Interviewer: The target is thymidylate synthase, from Eumetazoa.

Target sequence: MYLSSLFDNSTDYSGQGVDQLQRVIDTIKTNPDDRRIIMCAWNPRDLPLMALPPCHALCQFYVVNSELSCQLYQRSGDMGLGVPFNIASYALLTYMIAHITGLKPGDFIHTLGDAHVYLNHIEPLKIQLQREPRPFPKLKILRKVEKIDDFKAEDFQIEGYNPHPTIKMEMAV

Starting minibinder: MVHLNPDDPEEQKALKKLMQQIFQAQGLGMKRMKPIFVYPNKDLIIESDSETNETKLTVIEKQ

The predicted pose of the binder on its target:
Amino acid sequence: MYLSSLFDNSTDYSGQGVDQLQRVIDTIKTNPDDRRIIMCAWNPRDLPLMALPPCHALCQFYVVNSELSCQLYQRSGDMGLGVPFNIASYALLTYMIAHITGLKPGDFIHTLGDAHVYLNHIEPLKIQLQREPRPFPKLKILRKVEKIDDFKAEDFQIEGYNPHPTIKMEMAV
Amino acid sequence: MVHLNPDDPEEQKALKKLMQQIFQAQGLGMKRMKPIFVYPNKDLIIESDSETNETKLTVIEKQ
Repeated sequence: MYLSSLFDNSTDYSGQGVDQLQRVIDTIKTNPDDRRIIMCAWNPRDLPLMALPPCHALCQFYVVNSELSCQLYQRSGDMGLGVPFNIASYALLTYMIAHITGLKPGDFIHTLGDAHVYLNHIEPLKIQLQREPRPFPKLKILRKVEKIDDFKAEDFQIEGYNPHPTIKMEMAV
Repeated sequence: MVHLNPDDPEEQKALKKLMQQIFQAQGLGMKRMKPIFVYPNKDLIIESDSETNETKLTVIEKQ
């Protein structure tokens, strides 16, 4: 499962046996007004064989008016591959946590300090920019799920999904 | 690699359109998607509303 690969490495890297995701969920349930609902996130592309990297992204959740919002801070963002990947990953995560905690999905805030484009992505992105944007899809969760690890792919339905054909972005060397 | 030029109105416009397309393809339609691009001299704030399907760009100059 994509979610599991995105966050499962925190157990391996922490060396302290801390489950950040479960801690976030438990805090949202018991103290939604907590101002420290924060976890470290890694871009999977940044997980080298020597597995002690510093935190490359900071993810904060907060609850207002029964809405769960997420702010993802990244000092650096690859607009061709990394940013789209992070948006999909953390938006999905926010939907899943909101479902488990009985909240509605709120805002996704993505703060980027160093947005860049790799040279081999310039021509694909130019093609993408000629396209007209289409309406945003909505995610629907089709059954009640109580634990984050119990989600299955068939639990999700994307409504109003009408994307343009995929443009391949090769990983930068 | 190439950094975005926050002072170029054509790159601002392209960034707005790119983010709109990324949200359509990948954003899953959260209530509001709000990328904030932070530069020493300004912030570029793009806000997409999934209910209205509207996207706006706001430029905040810094001192």

All structures and outcomes here are computed predictions, with nothing measured in an assay.

What does the binder mutation Q21L do?

Designer: Gln21, in the first helix, hydrogen-bonds to the backbone of target Gln128 and Arg131 and rests against Pro133. With leucine, the modelled interface improves. It lies against all of those residues without the hydrogen bonds, so nonpolar contact seems to suit this spot better. Q21L enters the parent sequence, on which the next variant is built.

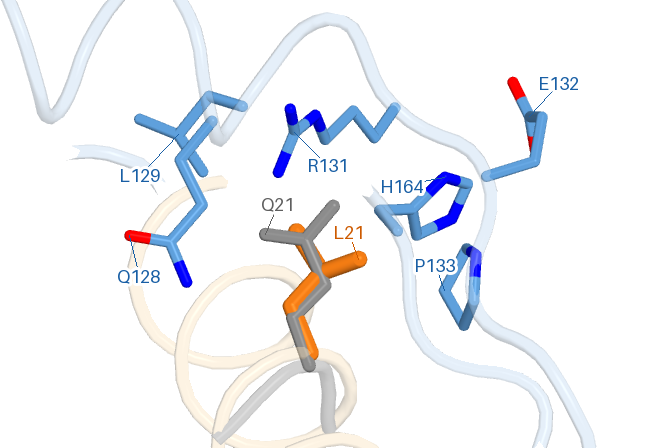
Q21L beside target Gln128, Arg131 and Pro133, with the old side chain gray, the new one orange and the target blue. Dashes in these pictures mark polar contacts in a single prediction; the discussion ignores those that don't recur across predictions.

Interviewer: What about A14M/Q24M, in the same helix?

Designer: Ala14 grazes target Leu129, and Gln24 lies against target Arg134 and Phe136. The variant scores level with the parent sequence and is set aside. Met14 reaches Leu129, while Met24 trades Phe136 for target His164, with no net benefit.

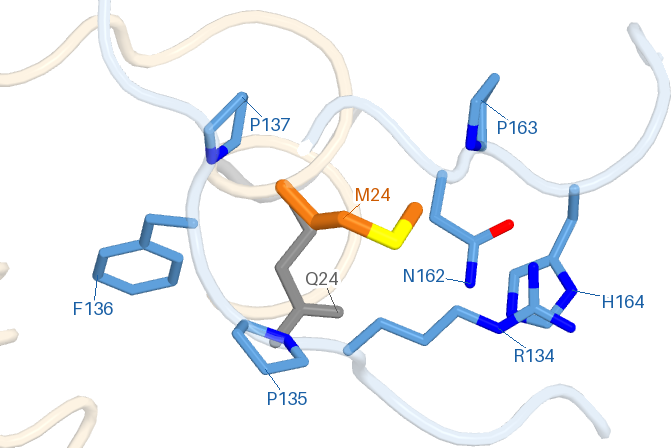
Q24M near target Arg134, Phe136 and His164.

Interviewer: And M19I/T55A?

Designer: Helical Met19 brushes target Met79 and Ile87, while Thr55, in the third strand, brushes target Phe136. This is a predicted loss. Ile19 only skims Met79, and Ala55 has no lasting contact. Such light contacts explain little, though isoleucine's branching may suit the helix less.

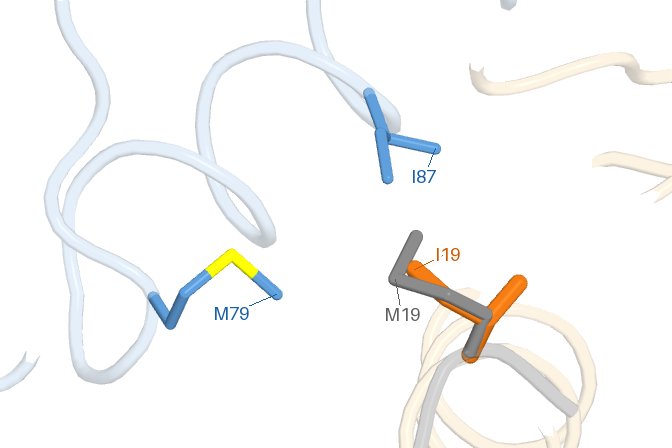
M19I near target Met79 and Ile87.

Interviewer: How does F23L/N53K fare?

Designer: Phe23 sits against target Ile87 and Phe136. Asn53 touches target Pro135 and hydrogen-bonds to the Phe136 backbone. The ranking holds steady, as does the parent sequence. Leu23 keeps only Ile87 and Lys53 disengages, but binder Ser50 now meets Phe136, perhaps compensating.

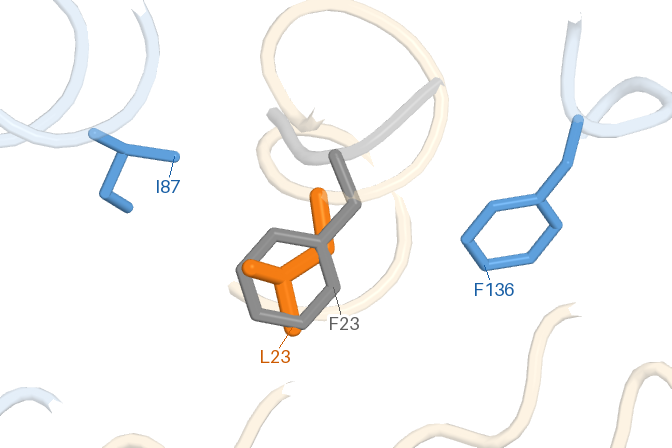
F23L beside target Ile87 and Phe136.

Interviewer: What happens with I36A?

Designer: Ile36, in the first strand, forms backbone hydrogen bonds with target His110 and Leu112. The modelled interface deteriorates. Alanine keeps those bonds, so the side chain apparently matters too, perhaps by covering the target's strand or steadying the binder's own.

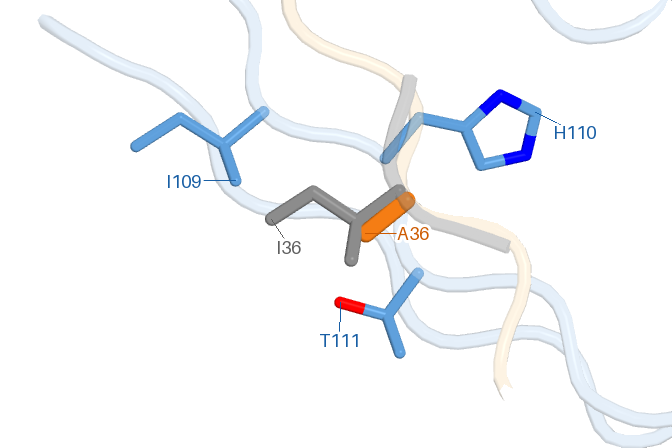
I36A beside target Ile109, His110 and Thr111.

Interviewer: And Q26N/P35T?

Designer: Helical Gln26 contacts target Met1, Pro84 and Ala88, while Pro35, in the first strand, hardly reaches target His110. The pair ranks better and joins the parent sequence. Asn26 hydrogen-bonds to the Pro84 backbone, and Thr35 to His110. Replacing proline also restores a backbone NH, which may regularize the strand, but either mutation could be responsible.

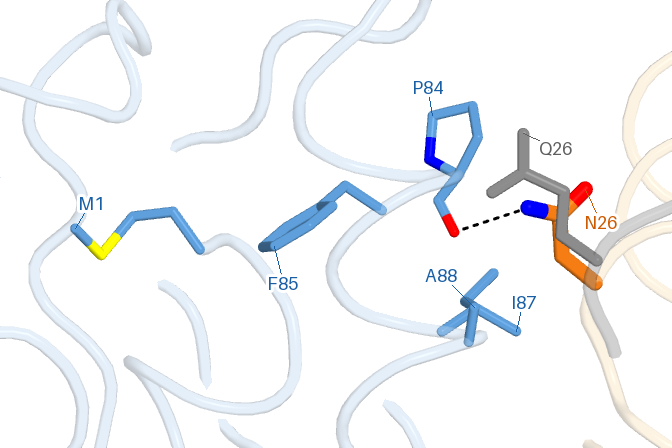
Q26N near target Met1, Pro84 and Ala88.

Interviewer: What does A25G do?

Designer: The backbone of Ala25 hydrogen-bonds to target Tyr161. The score is essentially unchanged, so alanine stays. Glycine makes only glancing contact with Tyr161, suggesting that bond is dispensable.

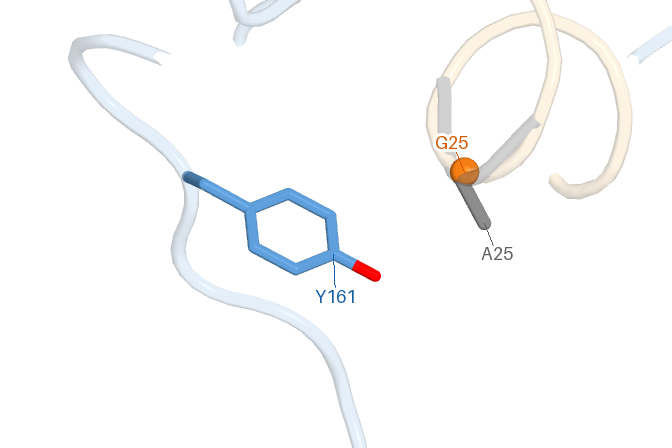
A25G near target Tyr161.

Interviewer: What about R32F/K34Q, in the first strand?

Designer: Arg32 forms a salt bridge with target Asp107. Both residues bond through their backbones to target Phe108, and Lys34 also to target His110. The result is a tie, leaving the parent sequence alone. The backbone bonds survive and both new side chains touch target Ile109, which might offset the lost bridge.

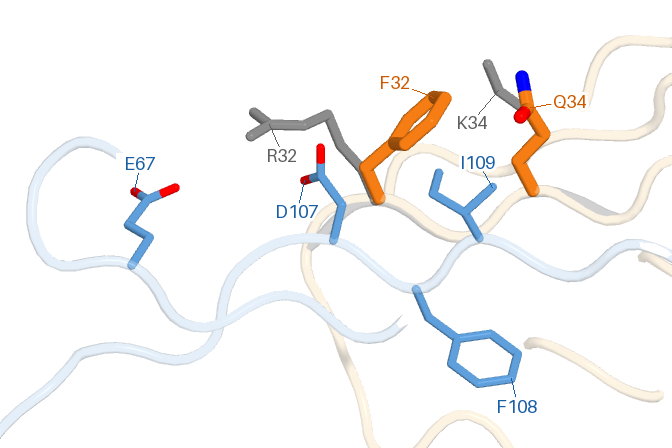
R32F/K34Q beside target Asp107, Phe108 and Ile109.

Interviewer: And R32Q by itself?

Designer: This removes the same bridge to target Asp107. The variant ranks about the same and is not kept. Glutamine still touches Asp107 and holds the backbone bond to target Phe108, so the charge looks optional.

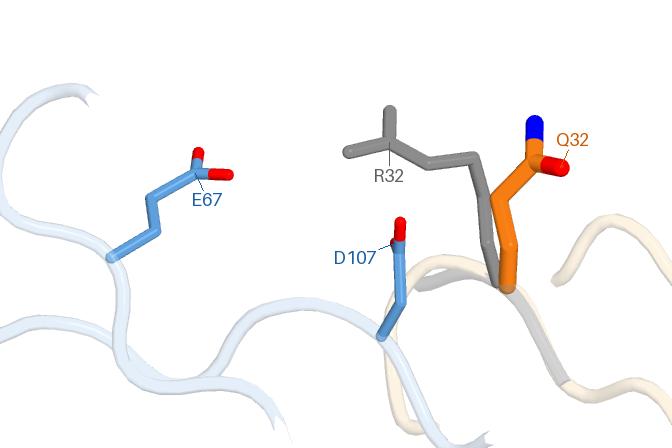
R32Q near target Glu67 and Asp107.

Interviewer: What comes of L28P/S50T, both in loops?

Designer: Leu28 nestles against target Ala91, Leu92 and Leu139, with a backbone bond to target Tyr95. Ser50 touches target Phe136. This is a predicted gain, and both mutations carry forward. Thr50 stays on Phe136, while Pro28 exchanges leucine's contacts for target Pro137. Binder Met30 gains target Pro105 and Gly106, and binder Lys31 bonds to the Gly106 backbone, though binder Asn26 loses target Pro84. Proline may stiffen the loop in a useful shape, but its effect is not isolated.

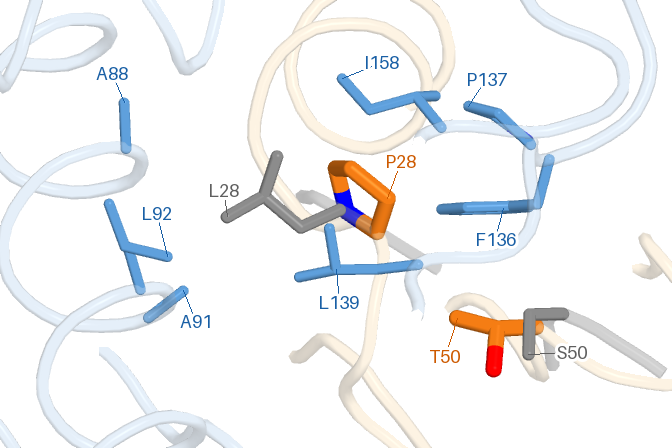
L28P/S50T among target Ala91, Leu92, Phe136, Pro137 and Leu139.

Interviewer: How about Q20Y/S48D?

Designer: Helical Gln20 rests on target Pro133, and Ser48, in the second strand, on target Phe136. The variant scores below the parent sequence. Tyr20 adds Phe136 and a bond to the backbone of target Arg134, but binder Gln24 loses its own bond there. Tyrosine may displace its neighbor, or the charge of Asp48 may sit poorly against Phe136.

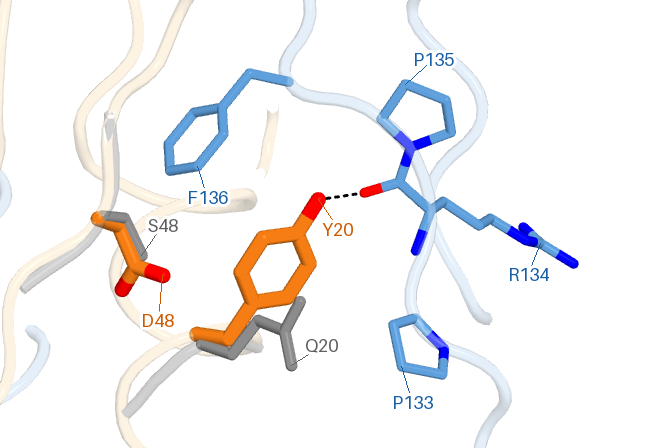
Q20Y/S48D beside target Pro133, Arg134 and Phe136.

Interviewer: And V2I/T35E?

Designer: Val2, in the opening loop, pairs its backbone with target Val117, and Thr35 hydrogen-bonds to target His110. The modelled interface is comparable, so neither is adopted. Ile2 adds side-chain contact with target Val117 and Ile122, while Glu35 preserves the His110 bond.

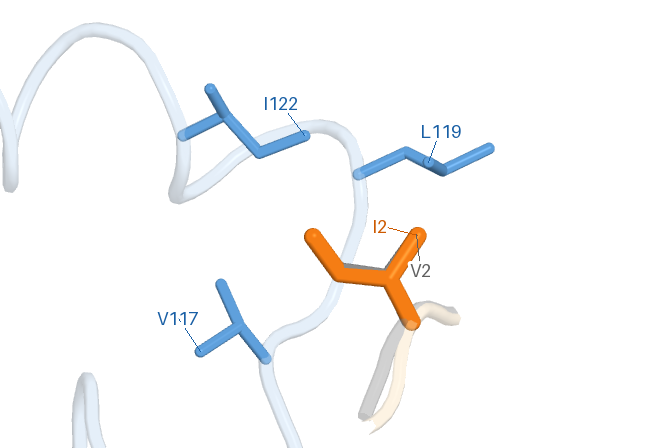
V2I near target Val117, Leu119 and Ile122.

Interviewer: What does V2I do alone?

Designer: Again the valine starts with its backbone bond to target Val117. The ranking does not shift, and valine remains. The added contact with target Ile122 apparently buys nothing, which also suggests that T35E is roughly neutral.

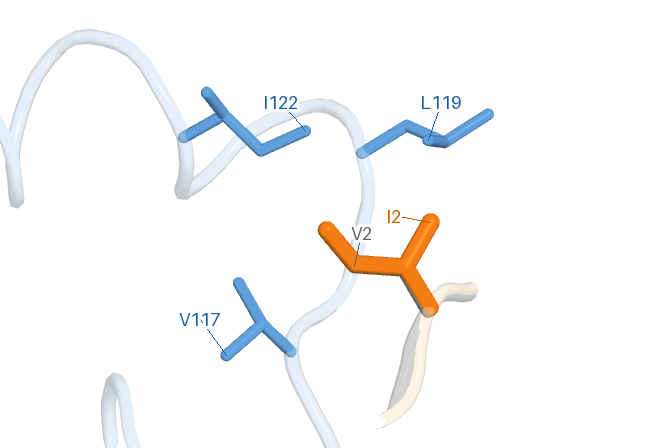
V2I alone, beside target Val117 and Ile122.

Interviewer: What about R32H?

Designer: Arg32 still has its bridge to target Asp107. Histidine scores on a par with it and is not retained. Like phenylalanine and glutamine, it keeps the backbone bond to target Phe108, probably this position's main job.

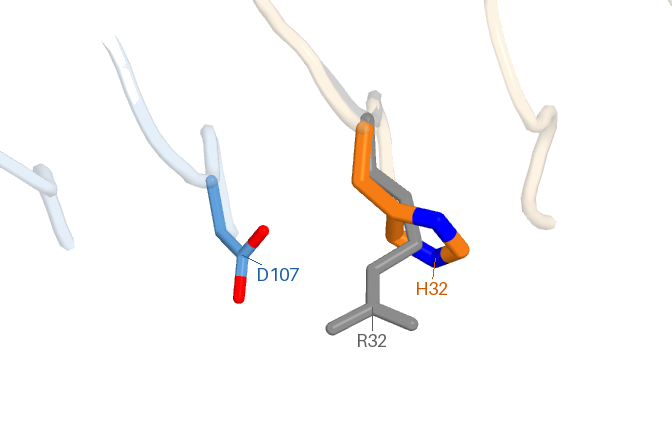
R32H beside target Asp107.

Interviewer: And K17Y/F37E?

Designer: Helical Lys17 hydrogen-bonds to the backbone of target Leu129 and Arg131. Phe37, in the first strand, lies against target Met79, Leu112 and Ala115. The pair ranks worse. Tyr17 loses the bonds, and Glu37 scarcely engages that hydrophobic patch. Lysine suits backbone carbonyls at the end of a helix, and a charge suits a greasy surface poorly, so either change could be costly.

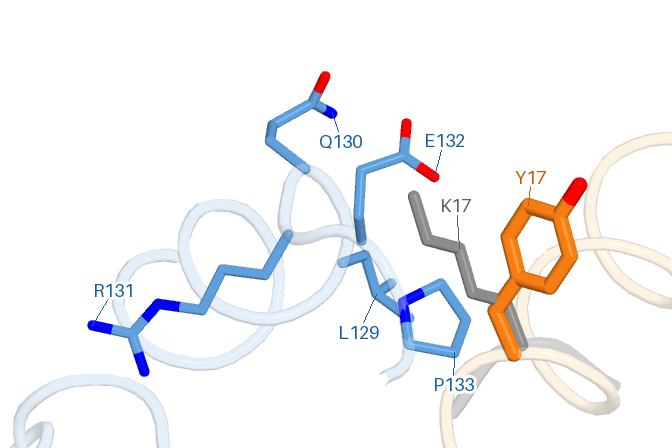
K17Y near target Leu129 and Arg131.

Interviewer: How does I36E/S48W turn out?

Designer: Ile36 touches target Thr111 alongside its backbone bonds, and Ser48 touches target Phe136. The modelled interface deteriorates, although Glu36 adds a hydrogen bond to Thr111. Trp48 contacts Phe136, but binder Phe23 and Gln24 no longer do, which suggests crowding. Losing isoleucine may also hurt, as it does with I36A.

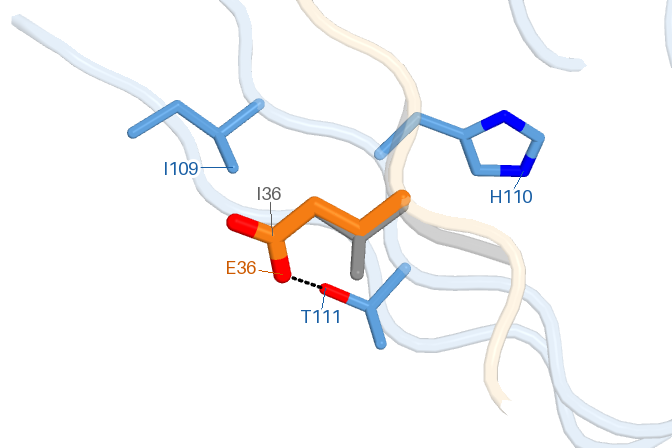
I36E beside target Ile109, His110 and Thr111.

Interviewer: What about A14N?

Designer: Ala14 sits just within reach of target Leu129. There is no appreciable predicted change, so it stays. Asparagine makes fuller contact, as methionine does, but this spot seems to contribute little.

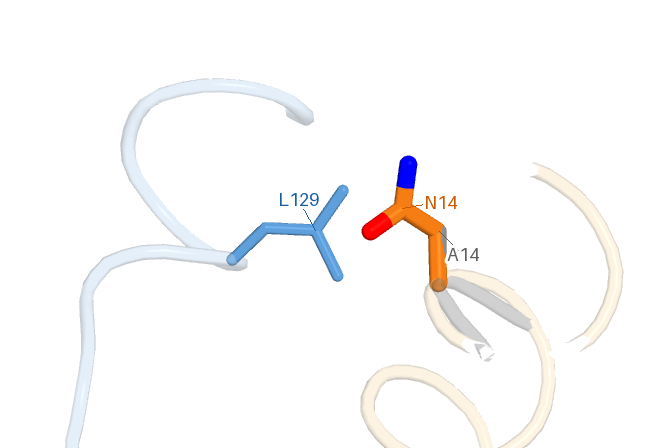
A14N beside target Leu129.

Interviewer: And N26D/E51K?

Designer: Asn26 now touches target Ala88, while Glu51, in a loop, has no persistent partner. The variant ties with the parent sequence and is dropped. Asp26 adds target Met1, and Lys51 also finds no partner, so both charge changes appear tolerated.

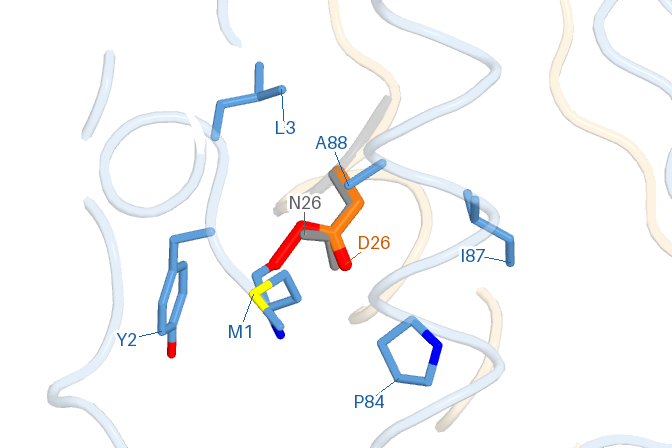
N26D near target Met1, Pro84 and Ala88.

Interviewer: What does N26E/N53D do?

Designer: Asn26 rests on target Ala88, and Asn53 touches target Pro135 while bonding to the backbone of target Phe136. The score stays about even, and the parent sequence stands. Both acidic replacements keep those contacts, which probably explains it.

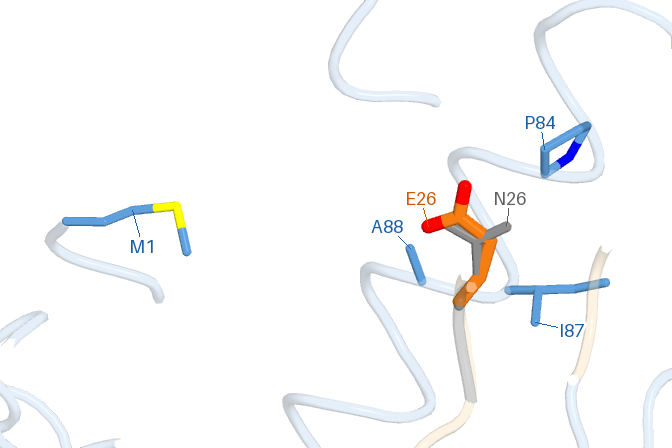
N26E near target Pro84, Ile87 and Ala88.

Interviewer: Which design is best overall?

Designer: The one carrying Q21L/Q26N/L28P/P35T/S50T. It ranks far better than the start, with a confidently predicted interface.

Final sequence: MVHLNPDDPEEQKALKKLMQLIFQANGPGMKRMKTIFVYPNKDLIIESDTETNETKLTVIEKQ

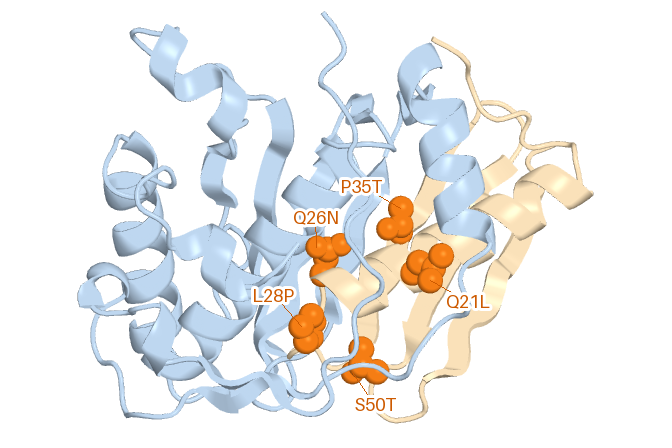
The final complex, with the target pale blue, the binder pale orange and side chains that differ from the start as orange spheres.

Interviewer: What does this target want from a binder?

Designer: The predictions favor a strand, binder residues 32 to 38, paired by its backbone with target Phe108, His110 and Leu112. Position 32 accepts varied side chains, whereas 36 does best with isoleucine among those tried. A polar residue at 35 can bond to target His110. Binder Phe37 covers the patch at target Met79 and Leu112, and binder Met30 lies across target Ala91, Thr94 and Tyr95.

In the helix, they favor leucine at 21 against target Gln128, and probably lysine at 17 for the backbone bonds. Pro28 with Thr50, and Asn26 with Thr35, are supported only as pairs.

They disfavor alanine at 36. With less certainty, since the evidence comes from paired mutations, they advise against acidic residues at 36 or 37, tyrosine at 17 or 20, M19I with T55A, and charge or bulk at 48 beside target Phe136. Extra contact at binder positions 2 and 14 brings no predicted gain.